Tuning a nanobody against a Myroides DUF1871 protein

The target is a DUF1871 family protein from Myroides, or possibly one domain of it: MKKQSAINQILSEWDPLAIGDHQIAEDEYQTYIPGIIKNIDNKENLISYLENILVNKLEVGYEPNNEIHKRELLAIVDKIINVK

The starting binder is a nanobody of 118 residues: QVQLVESGGGLVRPGGSLRLSCAASGSILGIARMGWYRQAPGKQRELVARIISAVKINYADSVKGRFTISRDNAKNAVYLQMNSLKPEDTAVYYCNADGAYDPDEEYWGQGTQVTVSS

The site is mostly helical, taking in target residues from Ile24 to Lys38 and from Tyr49 to Leu58, with Leu17, Ile19 and Glu59 contributed by loops. All three binding loops of the nanobody, CDR1, CDR2 and CDR3, reach it. Numbering runs sequentially along each chain and follows no antibody scheme. Every structure and outcome here comes from computation rather than measurement.

What happens with L29M+K56M, in CDR1 and CDR2? Predicted affinity decreases sharply. In the starting binder, Leu29 grazes target Thr31 and Pro34, while Lys56 rests against target Glu59. The variant cannot be placed reliably on the target. Losing a positive charge beside a glutamate may hurt, but either replacement could be responsible.

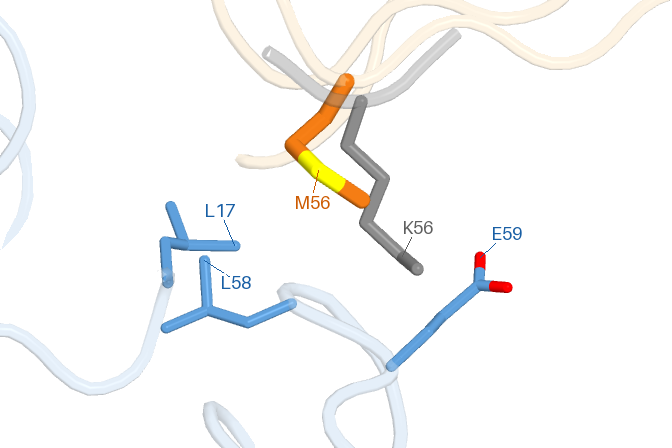
K56M is overlaid on the earlier pose, with the old side chain gray, the new one orange, and target Leu17, Leu58 and Glu59 blue. The close-ups each come from a single predicted structure, whose polar contacts are dashed; the text follows the consensus of the predictions, so the two can differ.

How does G99S+Y101K, in CDR3, fare? It is predicted to destabilize the complex severely, leaving no clear binding mode. Binder Gly99 only brushes target Lys57, but Tyr101 lies across target Pro34, Gly35 and Lys38. Trading that ring for a positive charge near another lysine is a plausible cause, though the serine may contribute.

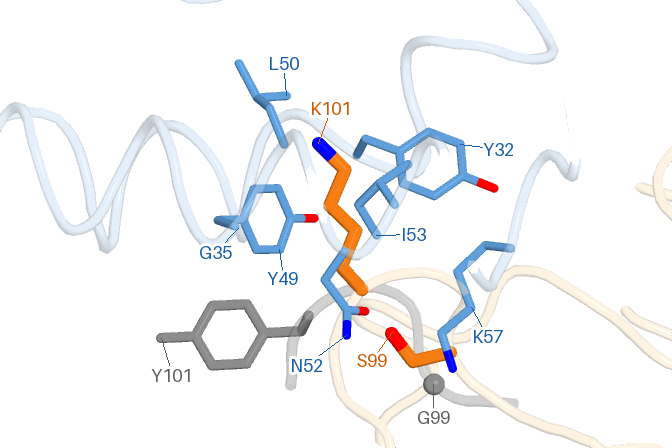
G99S+Y101K is overlaid on the earlier pose, near target Tyr32, Gly35, Tyr49 and Lys57.

What does G30H do in CDR1? It is predicted to diminish binding greatly. The original glycine makes glancing contact with target Thr31, and the histidine's position is uncertain. The loop may have no room for a ring, or may need glycine's backbone freedom.

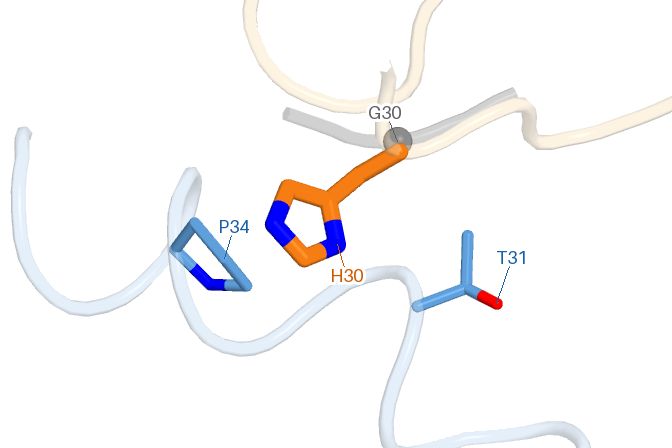
G30H is shown with target Thr31 and Pro34.

And K56H, on its own? Predicted affinity decreases steeply, and no dependable complex emerges. Histidine is shorter than lysine and mostly neutral, so it is probably a poorer neighbor for the negative charge of target Glu59.

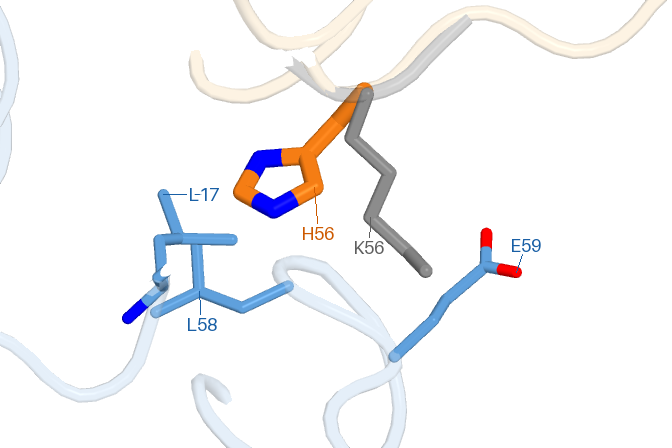
K56H is overlaid on the earlier pose, beside target Leu17, Leu58 and Glu59.

What about S53R, also in CDR2? This replacement is predicted to destabilize the complex badly. The small serine sits in light contact with target Leu17 and Glu28. Arginine could in principle pair with that glutamate, but the variant finds no convincing fit, perhaps because the side chain is too large.

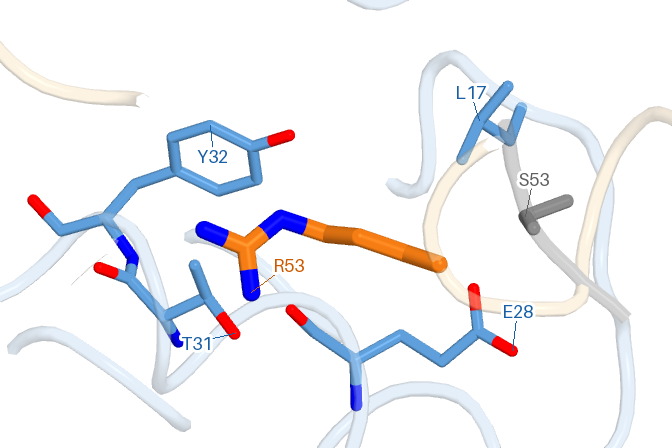
S53R is overlaid on the earlier pose, among target Leu17, Glu28, Thr31 and Tyr32.

How does K56R+G99L compare? The pair is predicted to diminish binding heavily, and the old contacts with target Glu59 and Lys57 can no longer be traced. Arginine preserves the charge at binder position 56, so its different shape, the added bulk at 99, or both may be at fault.

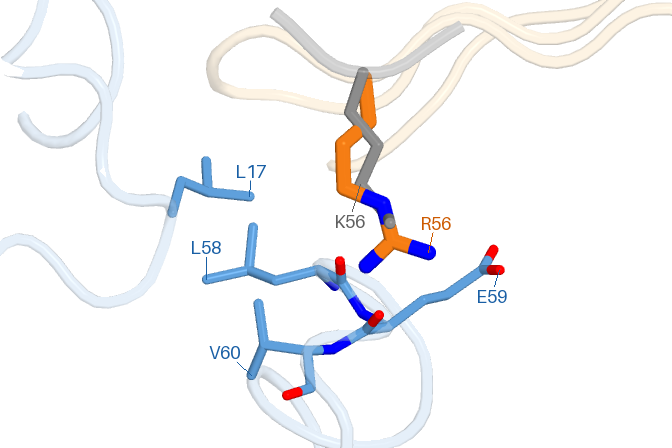
K56R is overlaid on the earlier pose, near target Leu17, Leu58, Glu59 and Val60.

What follows from G99P? Predicted affinity decreases by a wide margin, with no trustworthy placement. The glycine's faint contact with target Lys57 hardly explains this. Proline restricts the backbone and removes its amide hydrogen, which could distort CDR3.

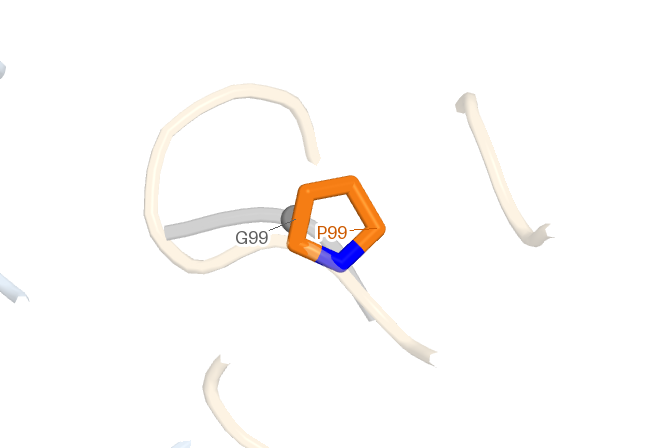
G99P is shown with no target residue close enough to draw.

What is the effect of R33F, in CDR1? It is predicted to destabilize the complex greatly. Binder Arg33 hydrogen bonds to the backbone of target Asn56, lies against Lys57 and forms a salt bridge with Glu59. The variant's arrangement is unresolved, but phenylalanine can supply neither polar interaction, which likely accounts for the loss.

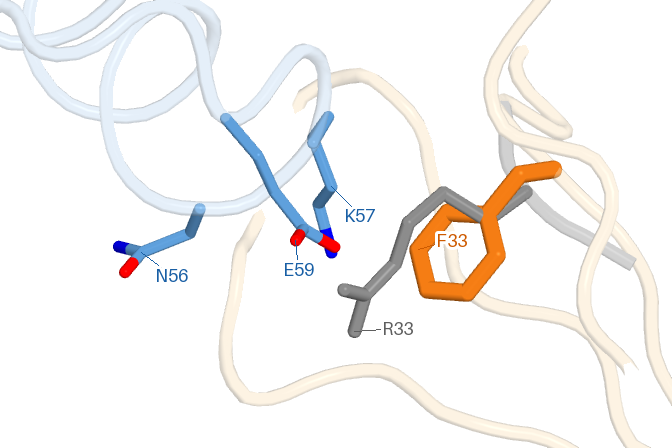
R33F is overlaid on the earlier pose, beside target Asn56, Lys57 and Glu59.

How does the binder respond to I52V, in CDR2? Its predicted affinity decreases sharply, and its position becomes uncertain. The isoleucine nestles against target Leu58 and Glu59. Valine is only one carbon smaller, suggesting that this contact depends on reach as well as hydrophobicity.

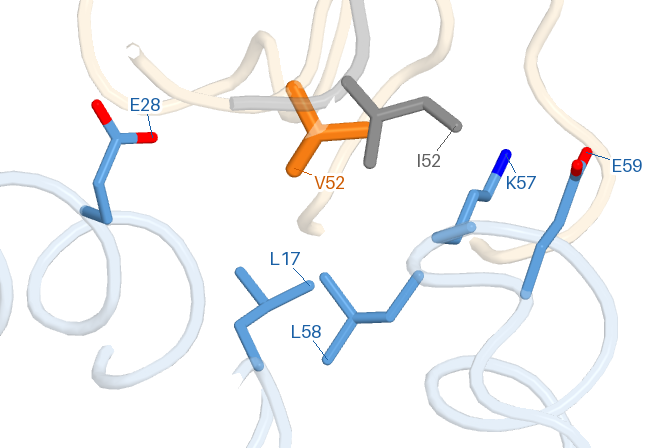
I52V is shown with target Leu17, Glu28, Lys57, Leu58 and Glu59.

Where does S53M lead? It is predicted to diminish binding severely, with no reliable model of the new contacts. Methionine might suit target Leu17 chemically, but like arginine it is much longer than serine. The shared result points toward size more than charge.

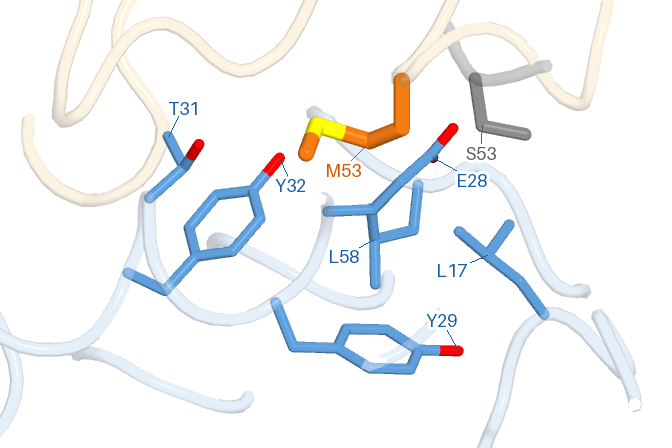
S53M is overlaid on the earlier pose, among target Leu17, Glu28, Tyr32 and Leu58.

What does A100K do in CDR3? Predicted affinity decreases drastically. The alanine tucks against target Thr31 and Tyr32, and its backbone hydrogen bonds to target Tyr49. The lysine variant has no clear fit, plausibly because a long, charged side chain crowds this spot.

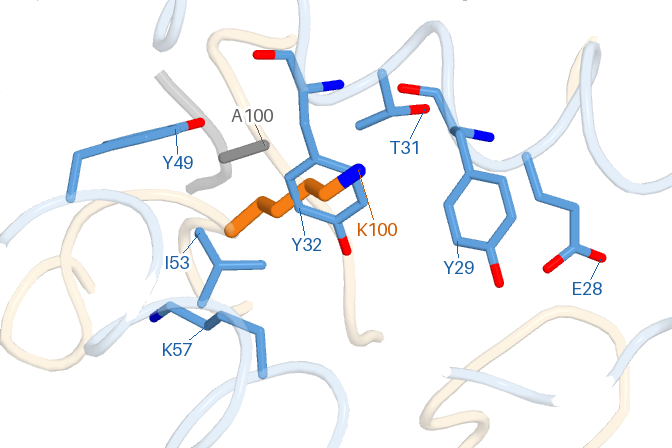
A100K is overlaid on the earlier pose, among target Thr31, Tyr32, Tyr49 and Lys57.

And V55F, in CDR2? It is predicted to destabilize the complex strongly, leaving the new contacts unknown. The valine leans on target Ile19. Phenylalanine is also hydrophobic, so the difficulty is probably the size or shape of its ring.

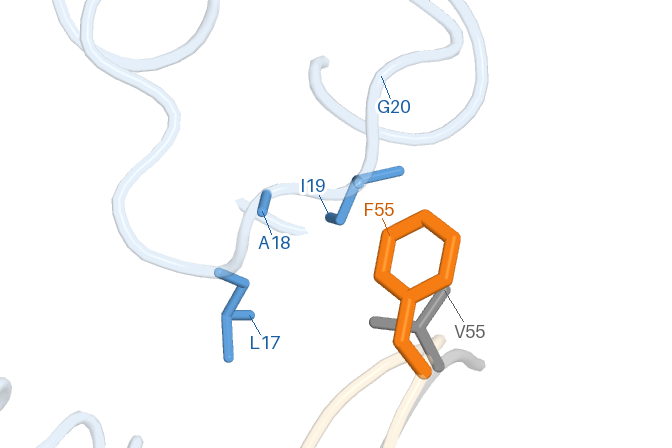
V55F is overlaid on the earlier pose, beside target Leu17, Ala18, Ile19 and Gly20.

How does G99V turn out? It is predicted to diminish binding greatly, and no stable placement is apparent. Again, the light touch on target Lys57 explains little. Valine branches close to the backbone and, like proline, may limit the shapes this loop can adopt.

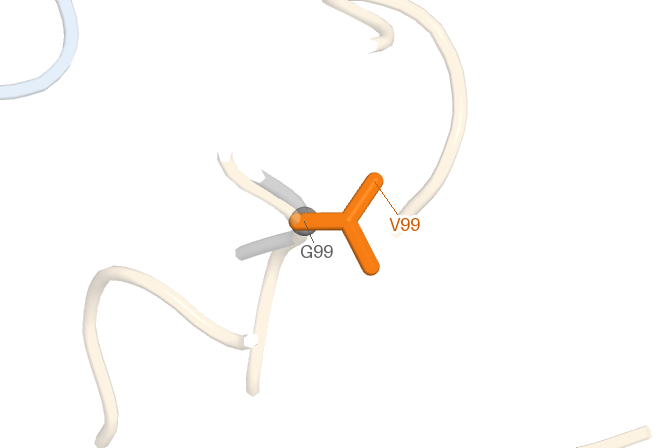
G99V is shown without target residues, as none is near enough.

What comes of A54E+A100P, spanning CDR2 and CDR3? Predicted affinity decreases steeply, with no credible bound structure. Both alanines make backbone hydrogen bonds, Ala54 to target Glu28 and Ala100 to target Tyr49. The new glutamate could repel Glu28 and the proline could reshape CDR3, but their effects cannot be separated.

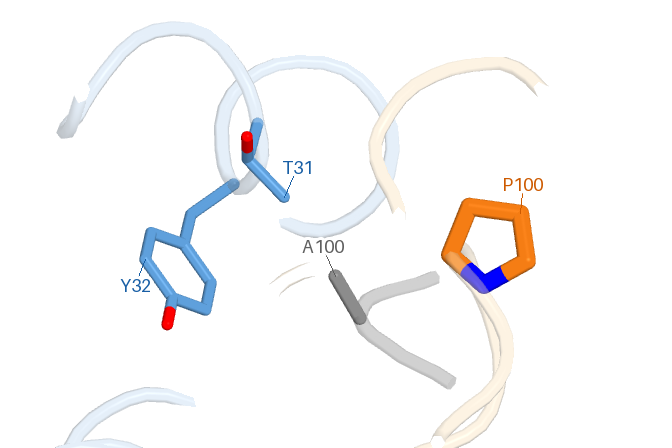
A100P is shown with target Thr31 and Tyr32.

What happens with R33Q+P103V, in CDR1 and CDR3? The pair is predicted to boost binding, and it replaces the starting sequence as the best design so far. Binder Gln33 exchanges the salt bridge to target Glu59 for a hydrogen bond, and bonds to the backbone of target Lys57 as well as Asn56. An amide can both donate and accept hydrogen bonds, which may suit this polar patch. Meanwhile, Val103 only skims target Asn52, losing the proline's packing against target Tyr49 and Asn52 and its backbone bond to Lys57. Neither replacement is tested alone, so neither can take the credit.

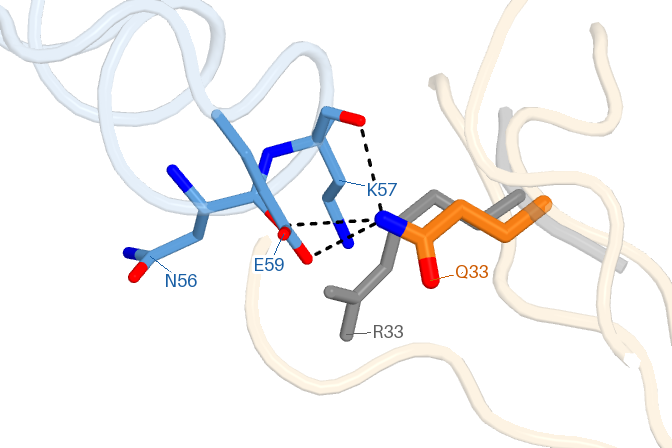
R33Q is shown with target Asn56, Lys57 and Glu59.

What does adding E105D, in CDR3, do to that design? It is predicted to stabilize the complex and is carried forward. Neither acidic side chain keeps a steady contact with the target. Nearby, however, binder Val103 now settles against target Tyr49 and Lys57, and the backbone hydrogen bond to Lys57 returns. The shorter aspartate may act indirectly, by adjusting the loop.

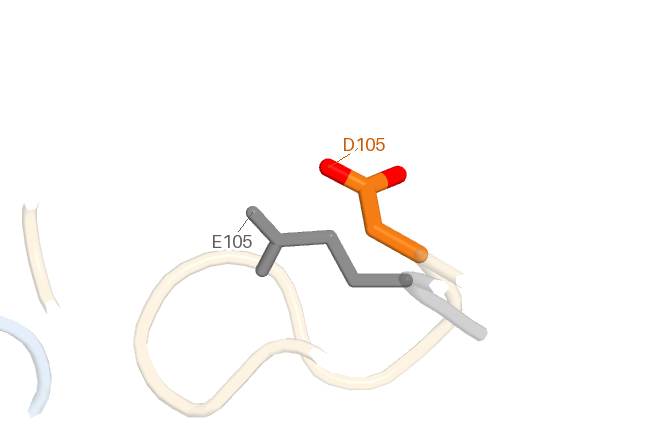
E105D is shown with no target residue in drawing range.

How does G99D fare on top of those replacements? Predicted affinity increases, making this variant the best design so far. In the preceding design, binder Gly99 makes a backbone hydrogen bond to target Lys57, whereas Asp99 merely grazes that residue, so direct contacts do not explain the gain. Aspartate may be drawn to the lysine's charge, and it accepts backbone shapes that proline and valine resist, although those were tried in a different background.

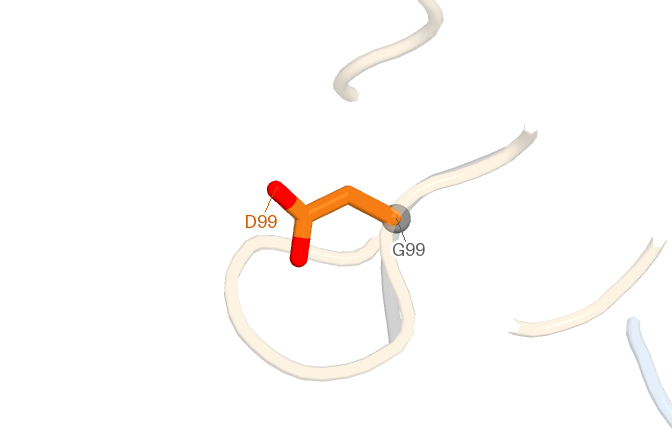
G99D is shown with no target residue near enough to include.

And S53H, added to that design? It is predicted to diminish binding sharply and is dropped. Where the serine rests on target Leu17, histidine also presses against target Glu28, Thr31 and Tyr32, hydrogen bonding to Glu28 and Tyr32. Elsewhere in the binder, Arg50 gains a salt bridge to target Glu59, and Ile52 and Ala54 gain packing on target Leu58 and Glu28, respectively. But binder Lys56 loses its salt bridge to Glu59, and framework Asn73 loses its packing against target Asp27. The larger side chain may shift CDR2 at a cost the new contacts cannot repay.

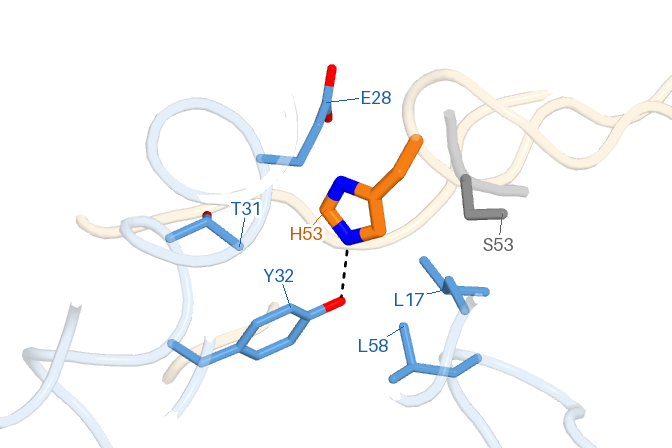
S53H is shown with target Leu17, Glu28, Thr31, Tyr32 and Leu58.

The best design overall carries R33Q+G99D+P103V+E105D, and its predicted affinity increases greatly over the start: QVQLVESGGGLVRPGGSLRLSCAASGSILGIAQMGWYRQAPGKQRELVARIISAVKINYADSVKGRFTISRDNAKNAVYLQMNSLKPEDTAVYYCNADDAYDVDDEYWGQGTQVTVSS

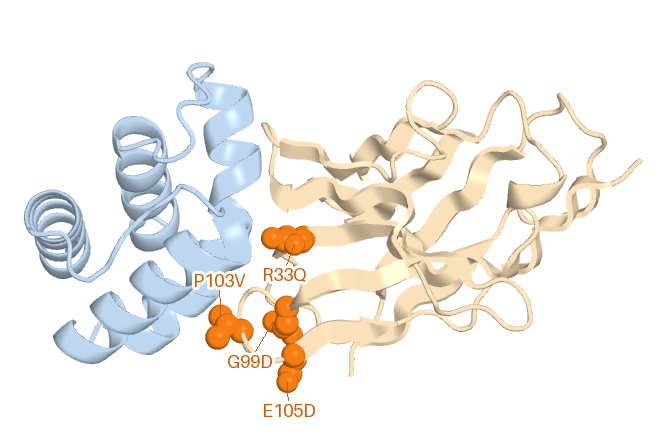
The final complex has the target in pale blue, the binder in pale orange and the replaced side chains as orange spheres.

So what does this target want from a binder? The predictions favor polar partners around target Asn56, Lys57 and Glu59: binder Gln33 supplies hydrogen bonds, while Asp98 and Lys56 form salt bridges with target Lys57 and Glu59, respectively. Along the helices, they favor small binder residues, Ala32 and Ala100, against target Tyr32, and the aromatic Tyr101 over target Pro34, Gly35 and Lys38. Binder Asp102 pairs with that lysine, Val103 covers target Tyr49 and Asn52, and aspartates at 99 and 105 help with little or no direct contact. In CDR2, they favor the full reach of Ile52, a small Ser53, the backbone bond from Ala54 to target Glu28, and a compact, hydrophobic Val55 against target Leu17 and Ile19.

The predictions argue against bulky side chains at binder positions 30, 53, 55 and 100, phenylalanine at 33, histidine at 56, and proline or valine at 99. Here, a snug fit with well-placed polar groups appears to matter more than extra contacts.